Mutating an antibody Fv against a HigA antitoxin

The target was a bacterial HigA family addiction module antitoxin.

Target sequence: MKREREPTHPGEILREDVLPALGMSVSEAARQLRVSRQALHRVLSGSSAVSADMAVRLGRFCGNGPDLWLRMQGAHDLWHAQQRLARELEHIPAHTVA

Starting Fv, numbered sequentially along each chain: VH: QVQLVQSGAEVKKPGASVKVSCKASGYTFTRYNMHWVRQAPGQGLEWMGYIKPKNGNTNYHQNFKDRVTMTRDTSISTAYMELSRLRSDDTAVYYCARNLFFYSPSDPFDPWGQGTTVTVSS VL: DIVMSQSPSSLSASVGDRVTITCKSSQSLFDDRYYIYRLAWYQQKPGKSPKLLIYWADFRASGVPDRFSGSGSGTDFTLTISSLQPEDFATYYCQQTSSPTTFGQGTKLEIK

The predicted pose of the binder on its target:
């Protein structure tokens, strides 16, 4: 049940909460983060992952450090990989400790 | 630096009201929610509610809903908590505390005010 | 409301000791939207306001010495002080940060 829902892409925090609360445009945010506007737009839309470099920048900008950004991105990517690979996993043997 | 400075100690009789102030400095007051927490002598921490300074909206714990009023004055970056119909078991230190972050998840409290002692006795 | 239970209620330890304090919640504190546990730890010295130590179960707040660490998942959480210092004499509280937020009853730590 819980595992069936798509995890939030970390860019959503920026798009829905941070930038509106600051009253800040994407262009100004990109300038302050020192990234291209295009790169930031991809993160905000969820079409690009938050890289380690971007996580460090966001951690400074938002004051929460890089770890939240990477944990959320990892959860998002893991969920999508599990959906994509569901049938293939049936053919991968499990070497479990019994 | 980010700072919350509260009003001074109060001594009240049962049935009265008390209004505690919390002046914020060093940050944009309207961006962060302000919580109120109390601590009776020798006891733990009890959450009372919060106010959103931007629009004045409040969320009170059910135990205080009928007696507490939280307000703010954005022109002087100050939050207020008023507790009415005081009882002796309302004797406590009352704290204001800001959410750590202005965005979700905006979980814990940092910083806290220094506390305001309210004593209710006959 | 989510009930938070701390143990022990008090303990006494020597400088240099490793100390653990536990906190149990009546229901899971996992937030699957943000992939975090909604749990914080505070230190409170006599006559002072609480000071945030740990948030989201294992994130250390700014300025908090690295001897303080948080761990745990689900309903079971631990605050660890790896090498006790004299200034660590205090009462420690856990907090679940869902609405309505609730605190554990506290753990008093005394230094021998």
């Amino acid at each position: 049940m819980k595992r069936e829902r798509e995890p939030t892409h970390p860019g959503e925090i920026l798009r829905e909460d941070v930038l509106p609360a600051l009253g800040m445009s994407v262009s100004e945010a990109a300038r302050q983060l020192r990234v291209s506007r295009q790169a930031l737009h991809r993160v905000l839309s969820g079409s690009s992952a938050v890289s380690a470099d971007m996580a460090v920048r966001l951690g400074r900008f938002c004051g929460n450090g890089p770890d939240l950004w990477l944990r959320m991105q990892g959860a998002h990517d893991l969920w999508h990989a599990q959906q994509r690979l569901a049938r293939e996993l049936e053919h991968i043997p499990a070497h479990t400790v019994a | 630096q980010v700072q919350l400075v509260q009003s001074g100690a109060e001594v009240k009789k049962p049935g009265a009201s008390v209004k505690v102030s919390c002046k914020a400095s060093g940050y944009t007051f309207t961006r962060y929610n302000m919580h109120w927490v109390r601590q009776a002598p020798g006891q733990g921490l009890e959450w009372m509610g919060y106010i959103k300074p931007k629009n004045g909206n409040t969320n009170y714990h059910q135990n205080f809903k009928d007696r507490v009023t939280m307000t703010r004055d954005t022109s002087i970056s100050t939050a207020y908590m008023e507790l009415s119909r005081l009882r002796s078991d309302d004797t406590a230190v009352y704290y204001c505390a800001r959410n750590l972050f202005f965005y979700s998840p905006s979980d814990p409290f940092d910083p806290w005010g220094q506390g305001t002692t309210v004593t209710v006795s006959s | 409301d989510i009930v938070m239970s701390q143990s022990p209620s008090s303990l006494s330890a020597s400088v240099g000791d490793r100390v653990t304090i536990t906190c149990k919640s009546s229901q899971s504190l996992f937030d699957d939207r943000y992939y975090i546990y909604r749990l914080a730890w505070y230190q409170q010295k006599p006559g002072k306001s609480p000071k945030l130590l740990i948030y989201w179960a294992d994130f250390r707040a700014s300025g908090v010495p690295d001897r303080f660490s948080g761990s745990g998942s689900g309903t079971d959480f631990t605050l660890t002080i790896s090498s006790l210092q004299p200034e660590d004499f205090a009462t420690y509280y856990c907090q679940q940060t869902s609405s309505p937020t609730t605190f554990g009853q506290g753990t008093k730590l005394e230094i021998k």

All structures and binding outcomes described here were predicted by computation, and none was measured.

The first design changed VH Phe102 to Met and VL Tyr35 to Pro, and predicted affinity fell sharply. The phenylalanine had rested against target Val18, Ala21 and Leu22, whereas methionine reached only Leu22. Proline kept the tyrosine's contact with target Ala75 and added Met72, while VL Trp56 lost target Asn64. Reduced hydrophobic packing or a loop constrained by proline could have been responsible, but the paired mutations could not be separated. Both were dropped.

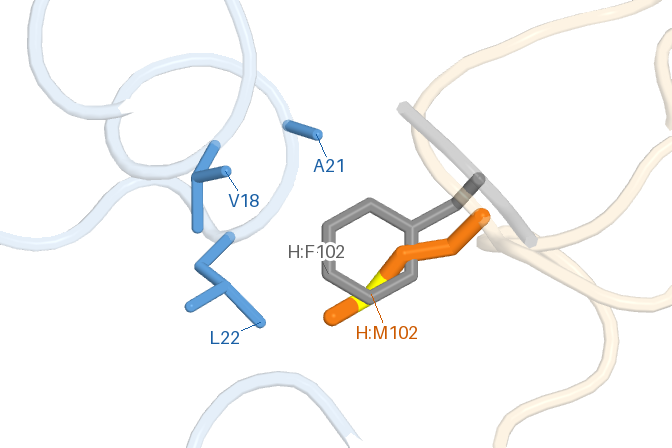
VH Phe102 to Met, with the old side chain gray, the new one orange, and target Val18, Ala21 and Leu22 blue. Dashes in these pictures mark polar contacts in a single prediction; the text follows the consensus of the predictions, so the two can differ.

Changing VL Phe59 to Tyr left predicted affinity about the same. Both rings lay against target Asp67, Leu68 and Arg71, and tyrosine added a hydrogen bond to the Leu68 backbone. Such a bond may only repay the cost of taking a hydroxyl out of water. The starting sequence remained the working design.

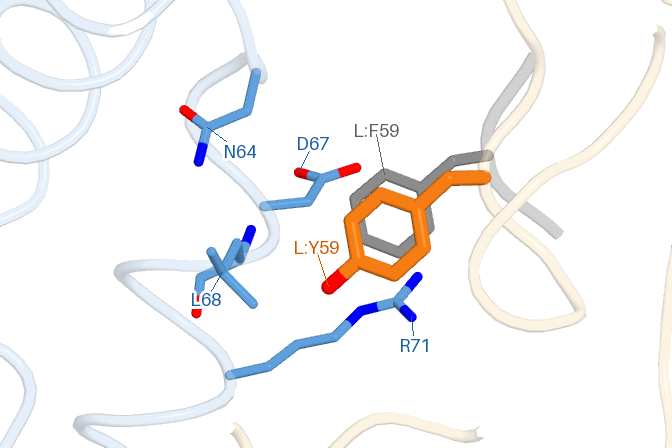
VL Phe59 to Tyr beside target Asn64, Asp67, Leu68 and Arg71.

A design with VH Ser104 to Thr was predicted to bind better. Serine had only grazed target Ile13 and Asp17, and threonine made no lasting contact, but nearby VH Phe101 gained packing against target Gly63. The branched side chain may have acted indirectly by shaping CDR-H3. This became the working design.

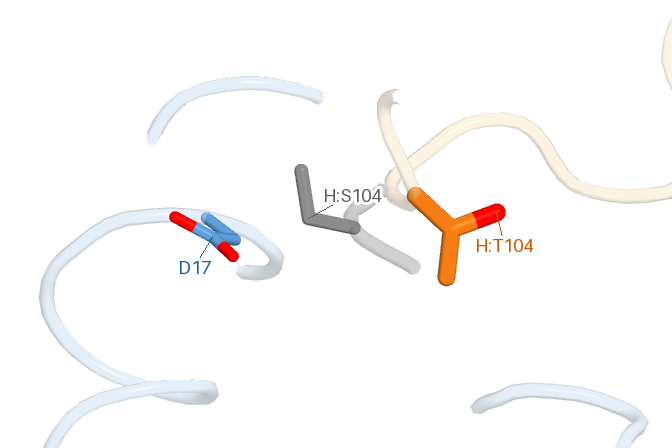
VH Ser104 to Thr near target Asp17.

VL Tyr55 to His, in the framework, was expected neither to help nor to hurt. Tyrosine had brushed target Asn64 and histidine had no stable partner on the target, so little seemed to be at stake. Tyrosine stayed.

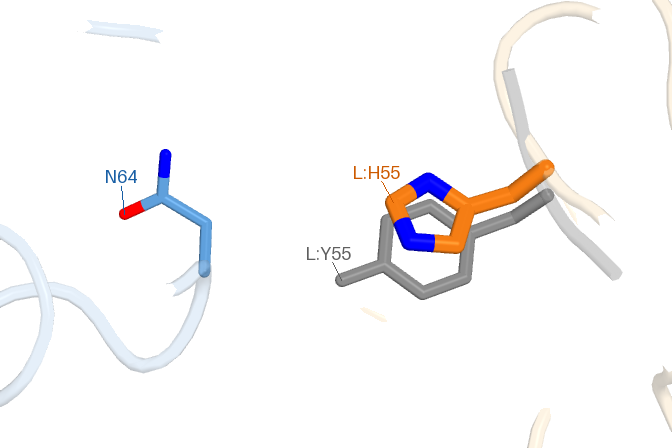
VL Tyr55 to His near target Asn64.

With VL Ile36 to Val, predicted affinity hardly moved. Either side chain only skimmed target Leu68, suggesting that isoleucine's extra carbon added little. The mutation was not kept.

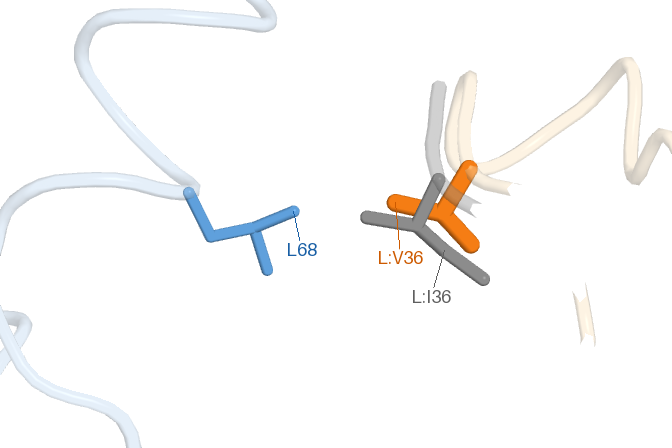
VL Ile36 to Val near target Leu68.

VH Tyr103 to Trp was predicted to stabilize the complex. Tyrosine had packed against target Asp17, Val18 and Cys62 and hydrogen-bonded to Asn64. Tryptophan gave up that bond and the Asp17 packing, but nestled among target Ile13, Val18, Cys62, Asn64, Leu68 and Trp69, with a hydrogen bond to the Cys62 backbone. The larger indole probably filled this mostly hydrophobic pocket more completely while still offering a hydrogen bond donor. It joined the working design.

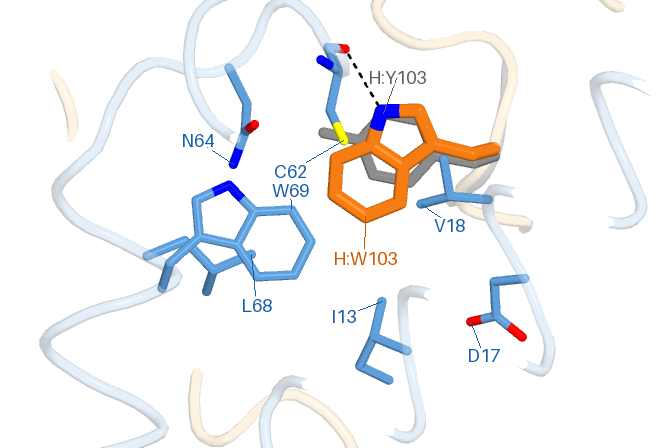
VH Tyr103 to Trp among target Ile13, Asp17, Val18, Cys62, Asn64, Leu68 and Trp69.

The next design changed VH Trp103 to Ala and was predicted to bind far worse. Alanine touched only target Val18 and made no bond to Cys62, and VL Arg33 also lost its backbone hydrogen bond to target Thr8. A methyl group presumably left the pocket largely empty, with effects reaching the other chain. Tryptophan was retained.

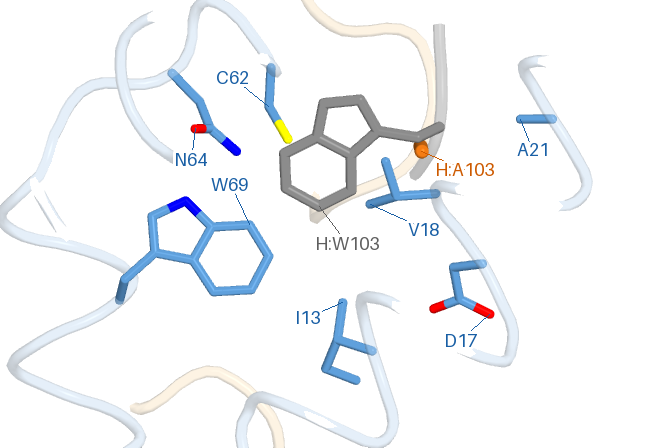
VH Trp103 to Ala among target Ile13, Asp17, Val18, Ala21, Cys62, Asn64 and Trp69.

VL Thr101 to Val made no appreciable difference to predicted binding. Neither residue at this CDR-L3 position engaged the target consistently, which likely explained why exchanging a hydroxyl for a methyl mattered so little. The working design was unchanged.

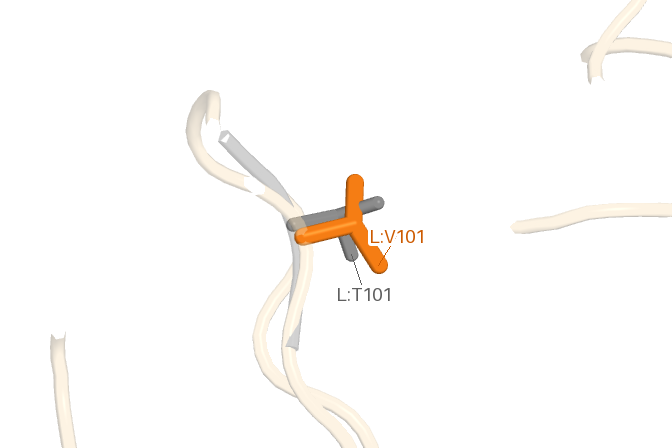
VL Thr101 to Val, with no target residue close enough to be drawn.

When VH Pro53 to Ile was combined with VL Tyr35 to Thr, predicted affinity rose. VH position 53 held no persistent contact before or after. In VL, tyrosine's packing against target Ala75 gave way to a hydrogen bond from threonine to target Arg3. VL Phe30 also gained contact with target Met1, and VL Asp32 formed a backbone hydrogen bond to target Arg3. A closer fit between CDR-L1 and the target's N-terminal segment was a plausible cause, although neither mutation was tested alone. Both were carried forward.

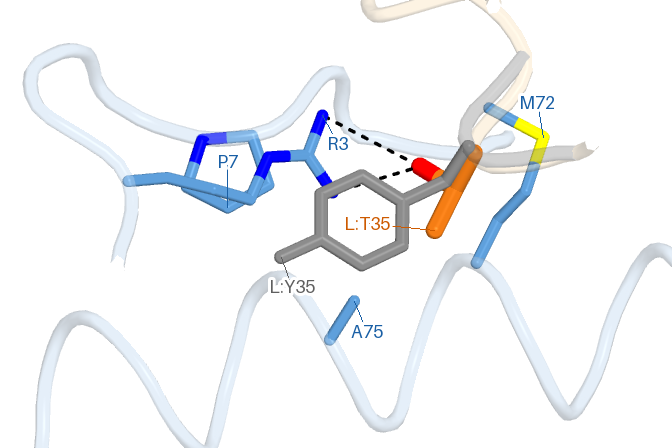
VL Tyr35 to Thr with target Arg3, Pro7, Met72 and Ala75.

Predicted affinity held roughly level after VL Tyr37 to Asp. A glancing contact with target Met1 disappeared, and the new carboxylate found no steady partner on the target. The mutation was set aside.

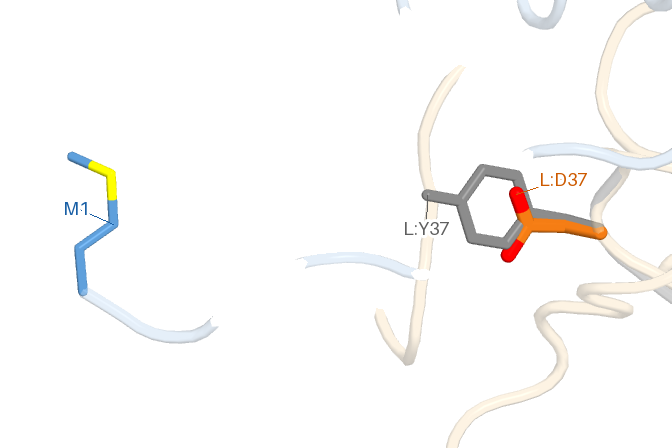
VL Tyr37 to Asp near target Met1.

VL Phe59 to Trp was expected to hurt binding. Tryptophan lay against target Asp67, Leu68 and Arg71 just as phenylalanine had, so the contacts did not explain the loss. Since tyrosine had been tolerated, this surface may suit a single ring better than a bulkier fused pair. Phenylalanine stayed.

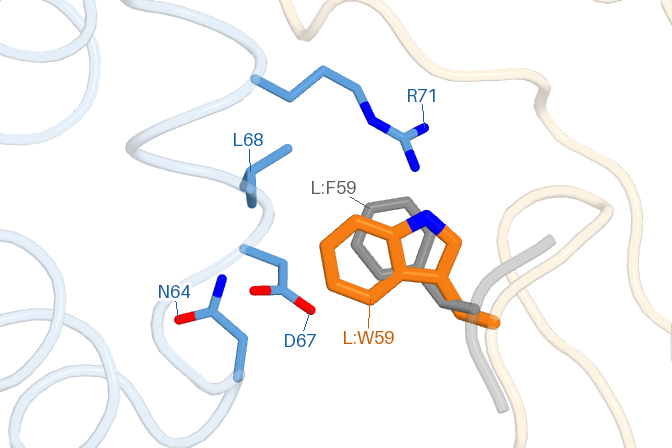
VL Phe59 to Trp beside target Asn64, Asp67, Leu68 and Arg71.

Together, VH Trp103 to Asn and VL Trp56 to Asn were predicted to destabilize the complex greatly. VH Asn103 reached only target Val18, and VL Asn56 lost the packing against target Leu68. Elsewhere, VH Phe102 lost target Val18, and the backbone bond from VL Arg33 to target Thr8 disappeared. The resemblance to the alanine design suggested that emptying the pocket could account for much of the damage, leaving the share of VL Trp56 unknown. Neither mutation was kept.

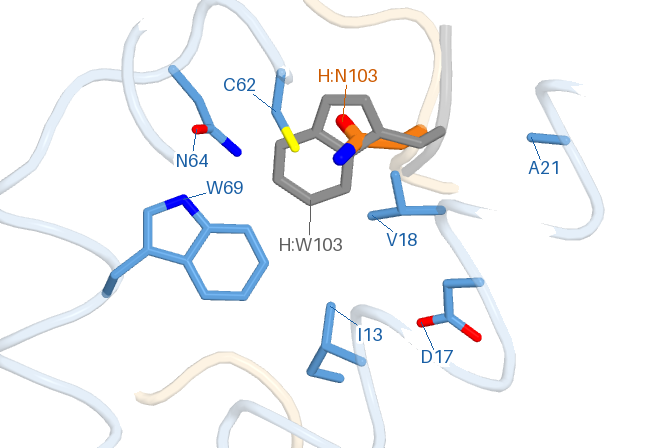
VH Trp103 to Asn among target Ile13, Asp17, Val18, Ala21, Cys62, Asn64 and Trp69.

A design carrying VL Tyr37 to Gln was predicted to bind about as well as the working design. Like aspartate, glutamine gave up the faint touch on target Met1, again suggesting a peripheral position. It was not adopted.

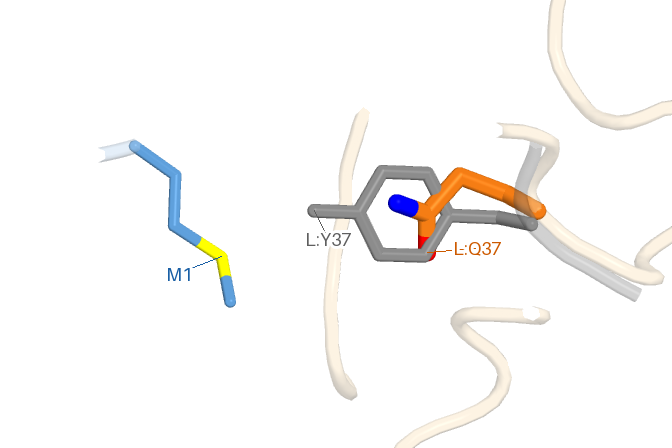
VL Tyr37 to Gln near target Met1.

VL Arg33 to Tyr was essentially neutral for predicted affinity. Arginine had formed salt bridges with target Glu12 and Asp17 and leaned on Ile13. Tyrosine preserved the backbone bond to target Thr8, packed along Thr8, Glu12, Ile13 and Asp17, and hydrogen-bonded to Asp17. These contacts apparently offset the lost charge pairing. Arginine remained in place.

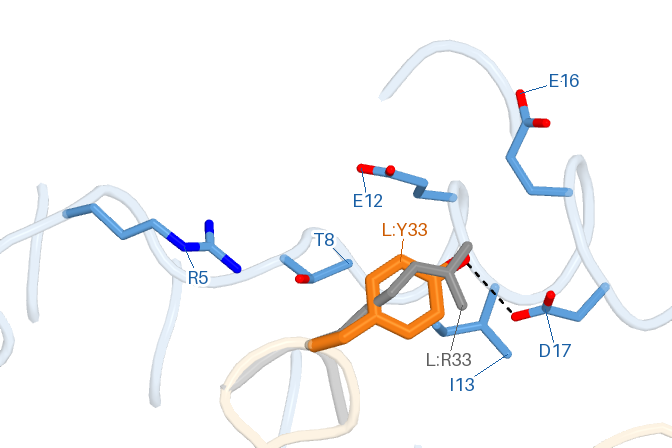
VL Arg33 to Tyr with target Arg5, Thr8, Glu12, Ile13, Glu16 and Asp17.

Pairing VH Phe102 to Gly with VL Asp32 to Glu left predicted binding much as it was. Glutamate preserved the salt bridge and backbone bond to target Arg3. Glycine merely grazed target Ala21, where the ring had covered Val18, Ala21, Leu22 and Cys62. VH Phe101 lost target Gly63 and VH Trp103 lost target Leu68, while VL Trp56 gained target Asn64. The contacts did not explain why so much packing could be spared. The result hinted that proline had contributed to the first design's decline, though the surrounding sequences differed. Neither mutation was carried forward.

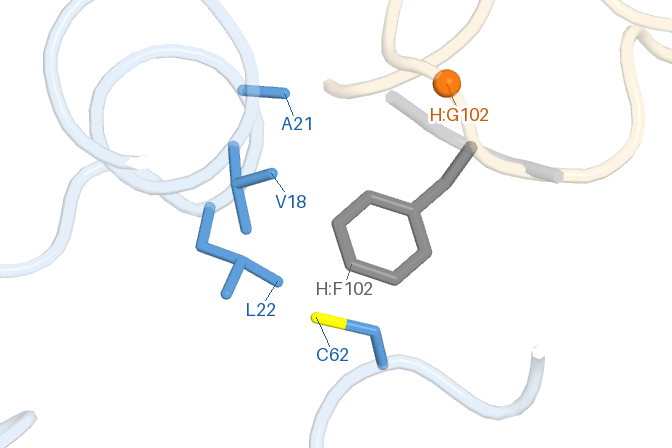
VH Phe102 to Gly beside target Val18, Ala21, Leu22 and Cys62.

The best design overall combined VH Pro53 to Ile, VH Tyr103 to Trp, VH Ser104 to Thr and VL Tyr35 to Thr. It was predicted to bind far better than the starting Fv, and its interface was modelled with confidence.

Final sequence: VH: QVQLVQSGAEVKKPGASVKVSCKASGYTFTRYNMHWVRQAPGQGLEWMGYIKIKNGNTNYHQNFKDRVTMTRDTSISTAYMELSRLRSDDTAVYYCARNLFFWTPSDPFDPWGQGTTVTVSS VL: DIVMSQSPSSLSASVGDRVTITCKSSQSLFDDRYTIYRLAWYQQKPGKSPKLLIYWADFRASGVPDRFSGSGSGTDFTLTISSLQPEDFATYYCQQTSSPTTFGQGTKLEIK

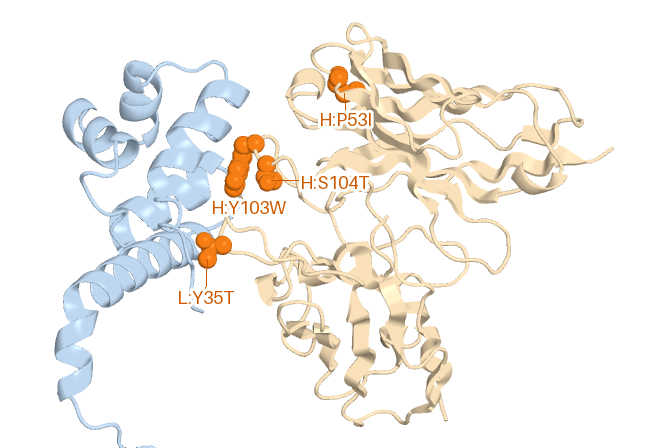
The final complex, with the target pale blue, the binder pale orange and the side chains that differ from the start as orange spheres.

Above all, the predictions favored a large aromatic residue at VH 103, with tryptophan preferred in the pocket lined by target Ile13, Val18, Cys62, Leu68 and Trp69. They also favored threonine at VH 104, and threonine at VL 35, facing target Arg3, when paired with isoleucine at VH 53. A single aromatic ring suited VL 59, and either arginine or tyrosine served at VL 33 against target Glu12 and Asp17. Acidic residues at VL 32 and VL 58 paired with target Arg3 and Arg71, respectively, and VL Trp56 covered target Leu68, although their individual importance was not established. The changes to avoid were alanine or asparagine in place of VH Trp103 (the latter tested only with asparagine at VL 56), tryptophan at VL 59, and methionine at VH 102 combined with proline at VL 35.